# Reshaping a nanobody against Bacteroidales Cas1

The surface this nanobody covers on the CRISPR-associated protein Cas1 from Bacteroidales consists of short strands and their neighbouring loops. The strands offer backbone hydrogen bonds and hydrophobic side chains, with polar and charged residues around them.

Target sequence: MLKRALFFSTPFCLSLRDNQLVIATKEAPNLRKSVPIEDIGVVVLEHQQTTVTLPLLNALSDRNVAVAFATATGCPTPC

Starting nanobody: QVQLVESGGGLVQAGASLRLSCAASGSFSSSNAFYSGWYRQAPGKQRELVAAIDPDDDPPNYADSVKGRFTISRDRAKNMVYLQMNSLKPEDTAVYYCNFILIDDPKVSSSWGQGTQVTVSS

Here is the predicted structure of the unmutated complex.
């Protein structure tokens, strides 16, 4: 089974709940979507304002999910 | 990128009803999963959640101040989300925004509309 690649192109707050990757924004924290980590092969963080929790990073590492970062060519906060 | 257009706002008297619509359009697959919600912002206040709908299985989530008066619904075939607002009160006066989180593999993005003004006079 092919595993998904997820490219986070706008700012998100990424966290872990119940072995799920939880996707939310700072502006709308109650609008959430979950993706099972077992379905994910690669996470690409394309926006410098995206945040991730340490529990999520540990869970991704335990499942051998590759985490890639876009090279910072934009203006980091605070700009 | 998806474009969101809110409509249906206006000036109404207390006790009236309005129905807000949010149309999502743009280059994306029609099978994409998304979350949608309505937020509002009154002058001098923070943007607050009004209602949110999970396409997968959870019942809609409502702010306590609107429970029993507002109903969120969606039409997946048309990529539309609606907010039915009944028994409107002056404190419901705000700019109402819709928001989508769109998973259009491999891209995950969040979009906001431009907002629609709702004004409720006493």
């Amino acid at each position: 089974m092919l595993k998904r690649a997820l490219f986070f192109s706008t700012p998100f707050c990424l966290s872990l709940r119940d072995n799920q990757l939880v996707i939310a924004t700072k502006e709308a924290p109650n609008l959430r979507k979950s993706v099972p980590i077992e379905d994910i092969g690669v996470v690409v963080l394309e926006h410098q304002q995206t945040t991730v929790t340490l529990p999520l990073l540990n869970a991704l590492s335990d499942r051998n999910v590759a985490v890639a970062f876009a090279t910072a060519t934009g203006c980091p906060t605070p700009c | 990128q998806v474009q969101l257009v809110e409509s249906g706002g206006g000036l109404v008297q207390a006790g009236a009803s309005l129905r807000l619509s949010c149309a999502a359009s743009g280059s994306f697959s029609s099978s994409n999963a998304f979350y949608s919600g309505w937020y509002r912002q009154a002058p001098g206040k923070q943007r607050e959640l009004v209602a949110a709908i999970d396409p997968d299985d959870d019942p809609p989530n409502y702010a306590d101040s609107v429970k029993g008066r507002f109903t969120i619904s969606r039409d997946r075939a048309k990529n539309m989300v609606y907010l039915q607002m009944n028994s409107l009160k002056p404190e419901d006066t705000a700019v109402y925004y819709c928001n989508f989180i769109l998973i259009d593999d491999p891209k995950v993005s969040s979009s906001w509309g431009q907002g629609t003004q709702v004004t409720v006079s006493s």

Numbering runs sequentially along each chain rather than by an antibody scheme. All structures, and all verdicts on binding, are computed rather than measured.

In the starting model, the nanobody's CDR3 pairs its backbone with target Phe7 and Ser9, while CDR1, CDR2 and framework residues meet the target between Glu27 and Lys33. Each step alters the working design, meaning the best one so far.

## Step 1: Pro59Asp/Pro106Gly/Val108Tyr

Pro59Asp/Pro106Gly/Val108Tyr is predicted to make the binder superior to the starting design. In CDR3, Gly106 gives up proline's packing against target Ala5 and Phe7 but keeps the backbone bond to Phe7. Tyr108 retains valine's backbone pairing and its contacts with target Phe8, Phe12 and Ile23, losing Leu6. A broad ring plausibly suits this hydrophobic patch.

Position 59 in CDR2 has no stable contact either way. The pose also shifts, so credit cannot be assigned. All three changes carry forward.

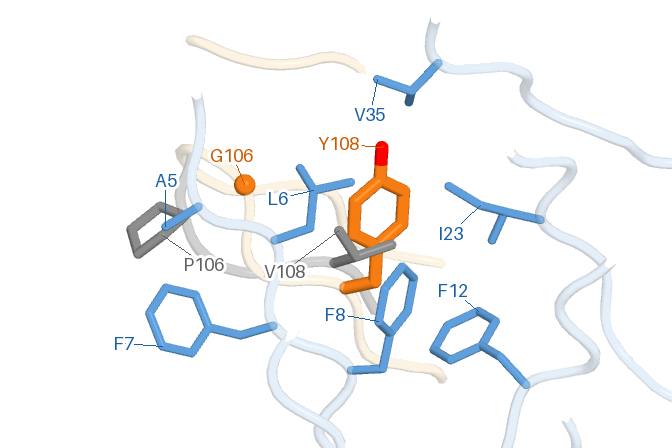
Val108Tyr and Pro106Gly near target Phe7, Phe8, Phe12 and Ile23, with old side chains gray, new ones orange and target residues blue. Each close-up shows one of several predicted models, with close polar atoms joined by dashes; the description keeps to bonds found in a majority of the models.

## Step 2: Tyr35Phe/Asp105Gly/Lys107Arg

The Tyr35Phe/Asp105Gly/Lys107Arg variant binds the target better in the model. Tyr35 in CDR1 has no lasting contact in the shifted pose, whereas Phe35 rests against target Leu31, Arg32 and Lys33. Gly105 replaces an unengaged aspartate and grazes target Ala5.

Arg107 keeps lysine's contact with target Phe7, adding a hydrogen bond to Ser9 and a salt bridge to Glu46. Arginine's long reach and multiple hydrogen-bond donors may explain this. All three join the working design.

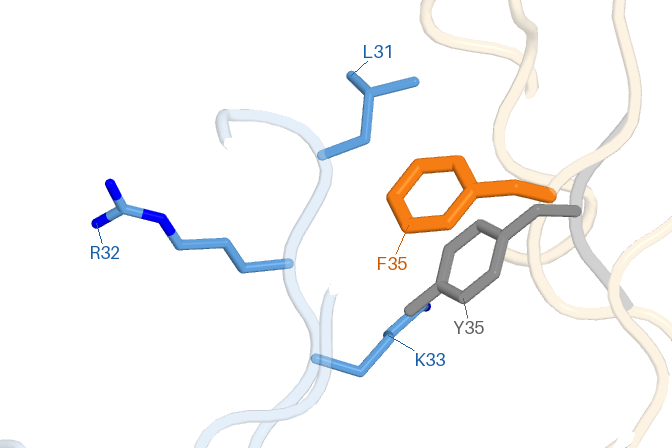
Tyr35Phe beside target Leu31, Arg32 and Lys33.

## Step 3: Phe34Asn/Asp58Gly/Ile103Glu

With Phe34Asn/Asp58Gly/Ile103Glu, modelled binding drops sharply. Phe34 in CDR1 lies against target Lys33, whose long hydrocarbon stem suits a ring, but Asn34 only brushes it. Position 58 stays out of contact. Glu103 gains a salt bridge to target Arg4, yet the pose moves and the binder's Phe35 loses Lys33. A new ion pair does not guarantee a better interface, and the changes are dropped.

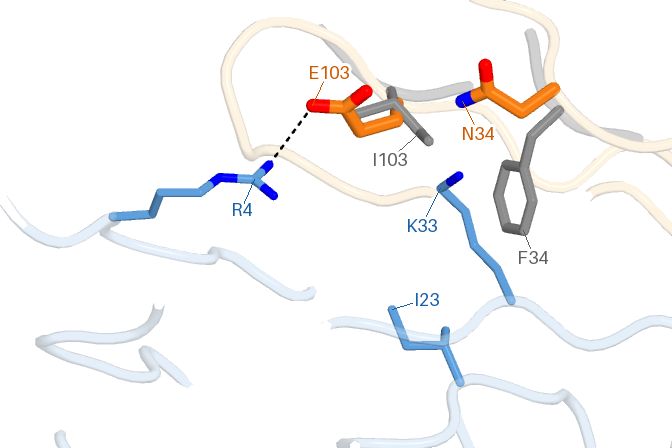
Phe34Asn and Ile103Glu with target Arg4, Ile23 and Lys33.

## Step 4: Phe34Asn/Pro60Thr/Ser109Asp

Phe34Asn/Pro60Thr/Ser109Asp greatly hurts predicted binding. No reliable bound arrangement emerges, so the new contacts are unknown. In the working design, which stays, Pro60 has no stable contact and Ser109 skims target Ser9, Thr10 and Phe12. Losing the Phe34 ring from target Lys33, as in step 3, is a possible cause.

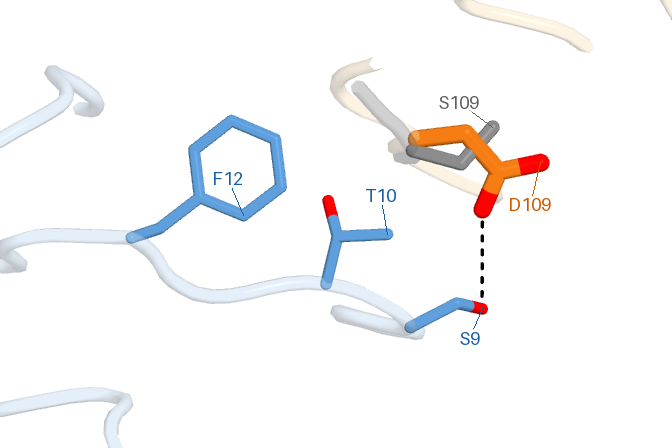
Ser109Asp near target Ser9, Thr10 and Phe12.

## Step 5: Asp57Thr/Ile101Val/Ser110Asp

Under Asp57Thr/Ile101Val/Ser110Asp, the computed affinity moves far downward. Position 57 remains unengaged, and Val101 still meets target Phe12 as isoleucine does. Asp110 keeps the backbone bond to target Thr10 and leans on that residue, but brings a negative charge close to target Glu27. Repulsion is a reasonable suspect, and the variant is set aside.

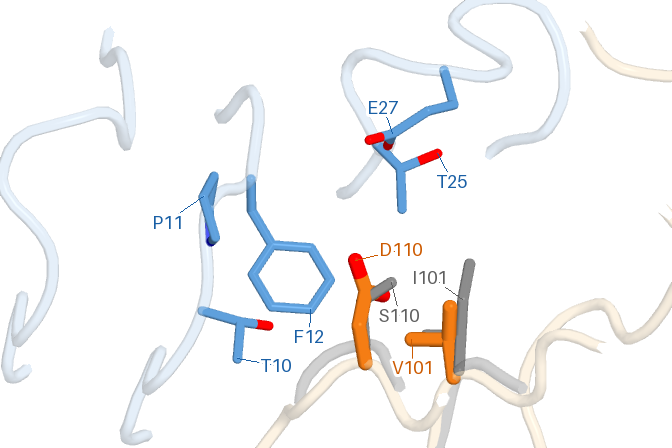
Ser110Asp and Ile101Val near target Thr10, Phe12 and Glu27.

## Step 6: Gly106Ser/Arg107Gln/Tyr108Arg

The predicted effect of Gly106Ser/Arg107Gln/Tyr108Arg is strongly unfavorable, and the model cannot place the binder with confidence. All three changes fall in the CDR3 segment running along the target strand. Glutamine cannot reproduce the salt bridge to target Glu46, and Arg108 would bring charge to the hydrophobic patch. None is kept.

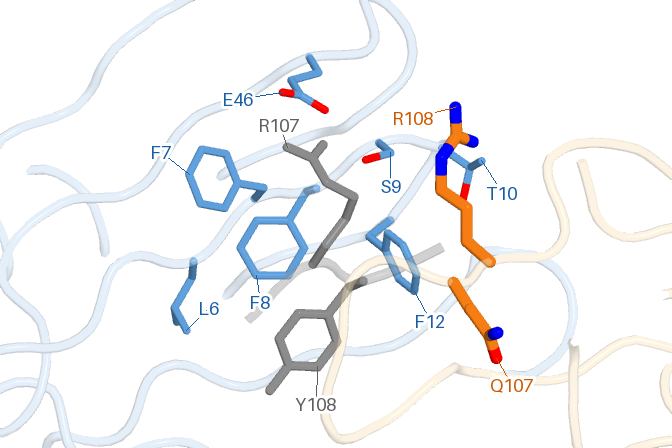
Tyr108Arg and Arg107Gln, laid onto the earlier design's pose, near target Phe8, Ser9, Phe12 and Glu46.

## Step 7: Phe34His/Arg107Val/Tyr108Arg

Phe34His/Arg107Val/Tyr108Arg presumably makes the binder far inferior to the working design, and the predicted placement is again uncertain. Histidine is a more polar partner for the stem of target Lys33, and valine offers nothing polar to target Ser9 or Glu46. Tyr108Arg recurs, but again alongside the loss of Arg107, so their effects cannot be separated. The working design stands.

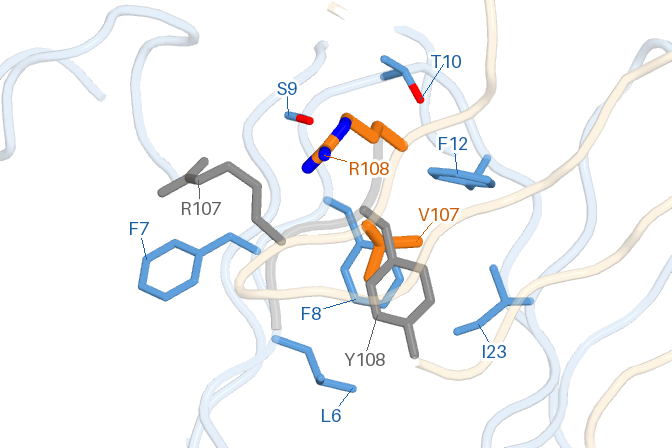
Tyr108Arg and Arg107Val near target Phe7, Phe8, Ser9 and Phe12.

## Step 8: Gly105Ile/Arg107Glu/Ser110Arg

The Gly105Ile/Arg107Glu/Ser110Arg variant is expected to bind much worse, and yields no dependable complex. Glu107 would face target Glu46 with a like charge where arginine forms a salt bridge. The other changes add bulk where small residues sit by target Ala5 and Thr10. Any of these could contribute, and all are discarded.

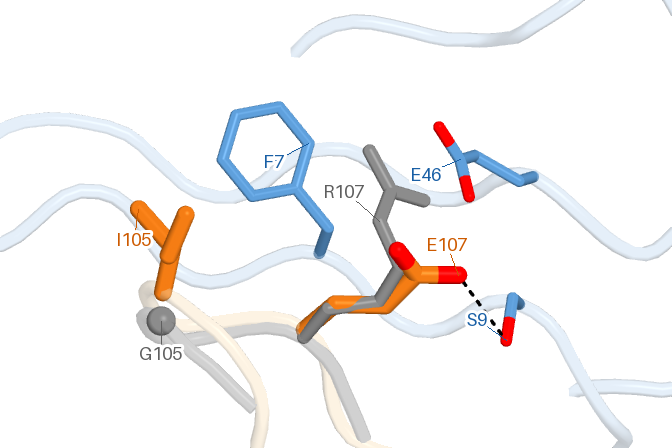
Arg107Glu and Gly105Ile with target Phe7, Ser9 and Glu46.

## Step 9: Phe34Ser/Phe35Ile/Gly105Tyr

With Phe34Ser/Phe35Ile/Gly105Tyr, binding falls, according to the model. Ser34 loses target Lys33, Ile35 keeps Leu31 and Lys33 but loses Arg32, and Tyr105 finds no stable partner. The binder's framework Tyr39 gains hydrogen bonds to target Asn30, which apparently do not make up for the reduced CDR1 packing. The variant is not adopted.

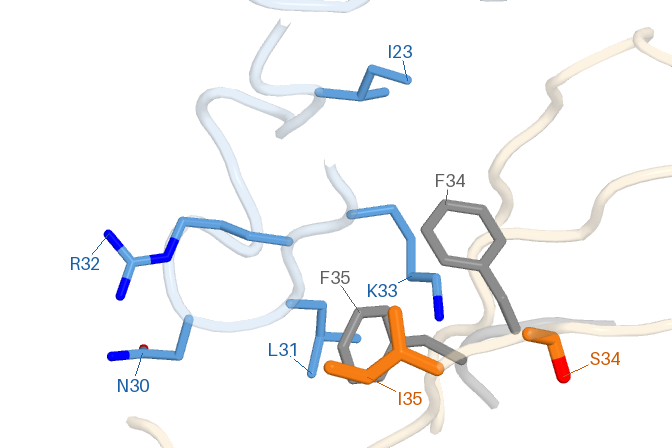
Phe35Ile and Phe34Ser near target Leu31, Arg32 and Lys33.

## Step 10: Asn61Leu/Ile101Gly/Gly106Ala

Asn61Leu/Ile101Gly/Gly106Ala severely hurts computed binding. Leu61 in CDR2 loses asparagine's contact with target Leu31, and Gly101 has no side chain to cover target Phe12. Ala106 keeps the backbone bond to target Phe7 and adds packing there. The lost contacts, including those of framework Leu49 with target Ala28 and Leu31, probably outweigh that gain. Nothing carries forward.

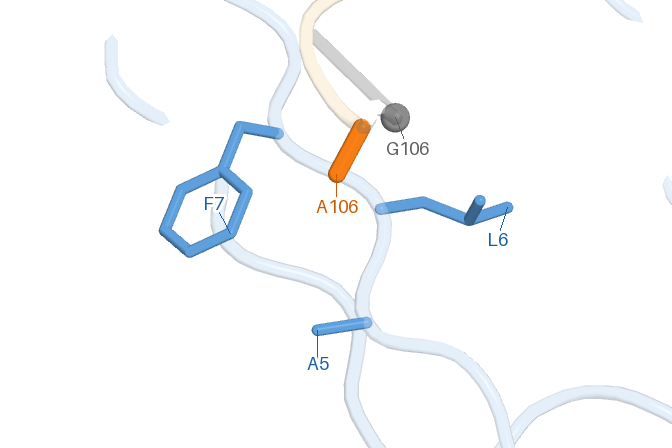
Gly106Ala beside target Ala5, Leu6 and Phe7.

## Step 11: Asp54Ser/Arg107Tyr/Ser110Tyr

Under Asp54Ser/Arg107Tyr/Ser110Tyr, predicted affinity declines steeply. Ser54 in CDR2 forfeits the salt bridge to target Lys33. Tyr107 still touches target Phe7 but loses the bonds to Ser9 and Glu46. Tyr110 spreads over target Thr10, Phe12 and Thr25 and hydrogen-bonds to Glu27. This added coverage seems a poor trade for the lost charge pairing, and the changes are dropped.

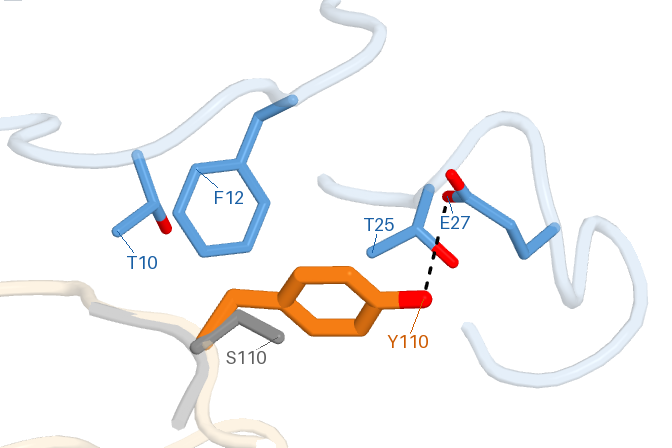
Ser110Tyr with target Thr10, Phe12, Thr25 and Glu27.

## Step 12: Ile101His/Tyr108Ala/Ser109Tyr

Ile101His/Tyr108Ala/Ser109Tyr has a highly unfavorable modelled effect. His101 meets target Thr25 instead of Phe12. Ala108 preserves the backbone pairing and still touches target Phe8 and Phe12, but no longer reaches Ile23. Tyr109, like serine, only skims the surface. Thinner coverage of the hydrophobic patch is a likely explanation, and the working design stays.

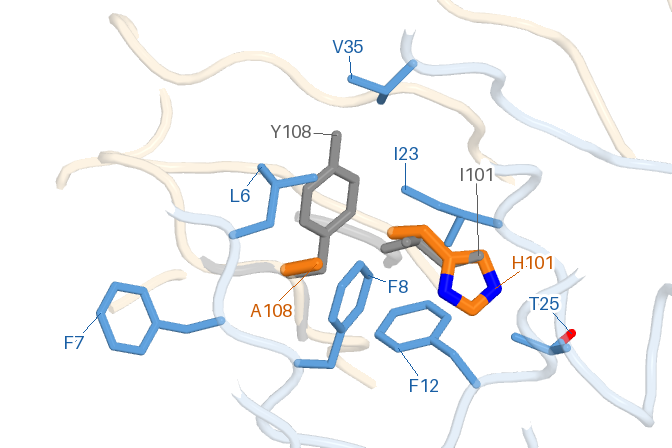
Tyr108Ala and Ile101His near target Phe8, Phe12, Ile23 and Thr25.

## Step 13: Gly106Val/Tyr108Phe/Ser109Gln

Gly106Val/Tyr108Phe/Ser109Gln is predicted to leave the binder far inferior to the working design. Val106 adds packing against target Ala5 and Phe7, Phe108 keeps tyrosine's contacts and adds target Leu6, and Gln109 remains peripheral. These local contacts do not explain the result. Farther away, the binder's Phe35 loses target Lys33 and its Leu49 loses target Ala28. The variant is set aside.

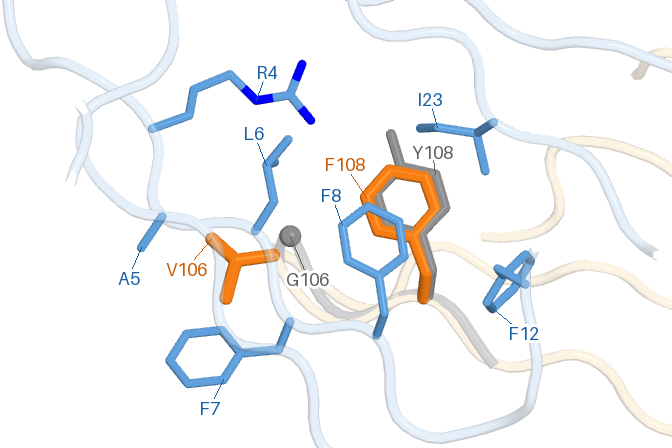
Tyr108Phe and Gly106Val near target Ala5, Leu6, Phe7 and Phe8.

## Step 14: Phe35Leu/Asn61Met/Gly106Lys

The Phe35Leu/Asn61Met/Gly106Lys variant binds much worse in the model. Leu35 only grazes target Leu31, and Met61 trades packing against Leu31 for a faint touch on Asn30. Lys106 keeps its backbone bond and lies against target Ala5 and Phe7, but the binder's Asp54 loses its salt bridge to target Lys33. The grip around the target loop appears to loosen, and none of the changes is kept.

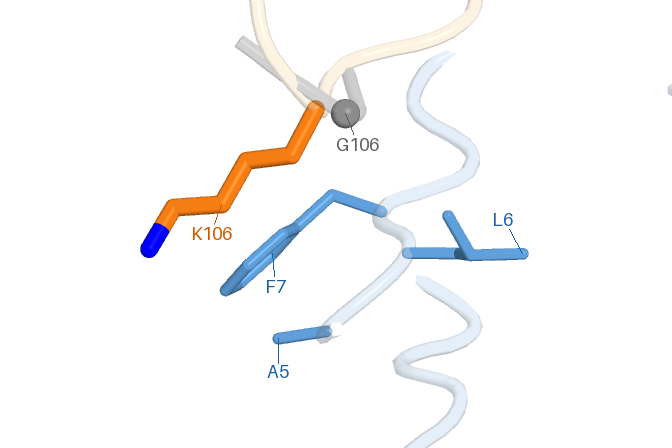
Gly106Lys beside target Ala5, Leu6 and Phe7.

## Step 15: Ile101Phe/Tyr108Ser/Ser109Tyr

With Ile101Phe/Tyr108Ser/Ser109Tyr, predicted binding plunges, and no trustworthy complex is found. A small, polar Ser108 would leave target Phe8, Phe12 and Ile23 poorly covered. Larger rings at 101 and 109, both near target Phe12, evidently do not compensate. The working design is unchanged.

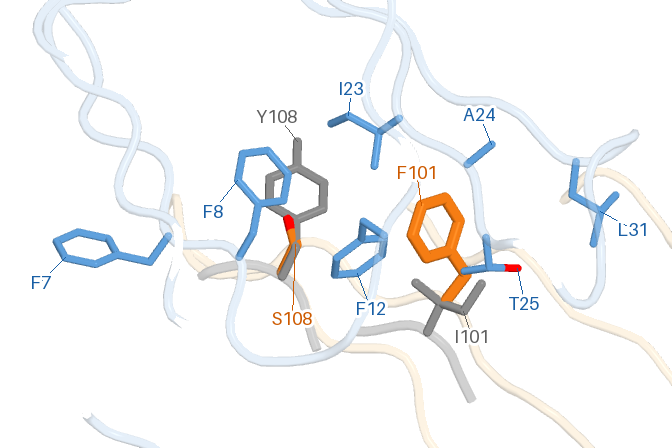
Tyr108Ser and Ile101Phe near target Phe8, Phe12 and Ile23.

## Step 16: Asp57Thr/Pro60Thr/Ser109Asp

Asp57Thr/Pro60Thr/Ser109Asp helps predicted binding, and all three changes are kept. Thr57 stays out of contact, Thr60 gains a backbone hydrogen bond to target Asn30, and Asp109 settles against target Ser9. Replacing proline frees a backbone NH and relaxes the loop, which may permit the new bond. The binder's Phe34 now also reaches target Phe12 and Ile23, while its Phe35 loses target Arg32 and Lys33.

Step 4 shares Pro60Thr/Ser109Asp but has Phe34Asn instead of Asp57Thr. The contrast suggests that Phe34 matters, although a benefit from Thr57 cannot be excluded.

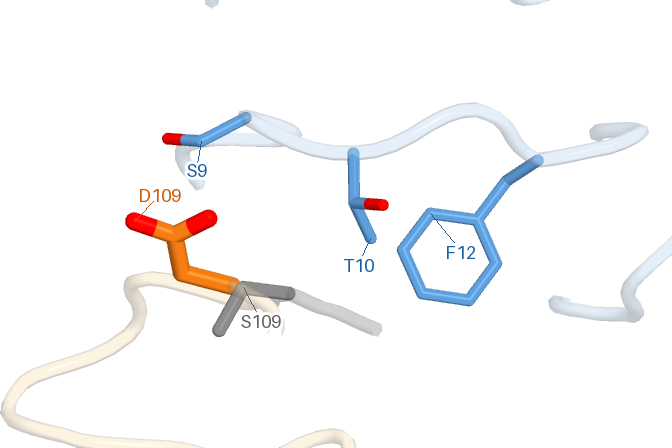
Ser109Asp near target Ser9, Thr10 and Phe12.

## The resulting design

The best design combines steps 1, 2 and 16. It is predicted to bind far better than the starting nanobody, with a confidently modelled interface.

Final sequence: QVQLVESGGGLVQAGASLRLSCAASGSFSSSNAFFSGWYRQAPGKQRELVAAIDPDTDDTNYADSVKGRFTISRDRAKNMVYLQMNSLKPEDTAVYYCNFILIDGGRYDSSWGQGTQVTVSS

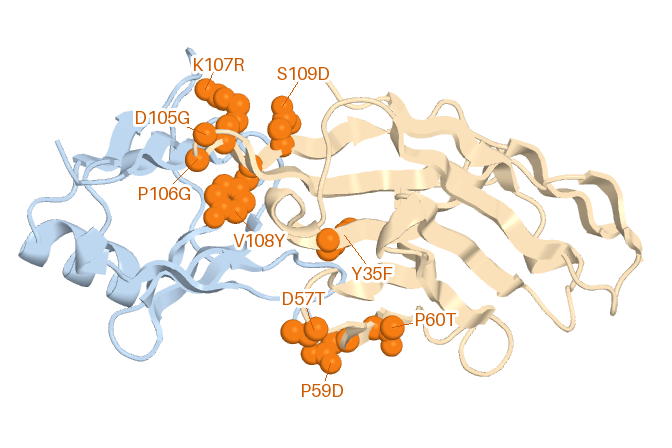
The whole final complex, with the target pale blue, the binder pale orange and side chains that differ from the start as orange spheres.

## What this target wants from a binder

Because changes come in groups, these preferences are inferences. The predictions favor a CDR3 whose residues 106 and 108 pair through their backbones with target Phe7 and Ser9. Glycine suffices at 106, and no variant that enlarges it comes out ahead. Target Phe8, Phe12 and Ile23 appear to want substantial hydrophobic coverage, supplied by the binder's Tyr108 with help from Ile101 and Phe34. At 107 the predictions favor arginine, which reaches both target Ser9 and Glu46.

Around target Asn30, Leu31 and Lys33, they favor phenylalanines at binder positions 34 and 35, aspartates at 54 and 56 to pair with Lys33, and hydrogen bonds to Asn30 from Thr60 and Asn61. A small, neutral Ser110 suits target Thr10.

They disfavor polar replacements at binder position 34, tiny or charged side chains at 108, and acids facing target Glu27 or Glu46. Extra contacts in one spot tend not to pay when established packing or salt bridges are lost elsewhere.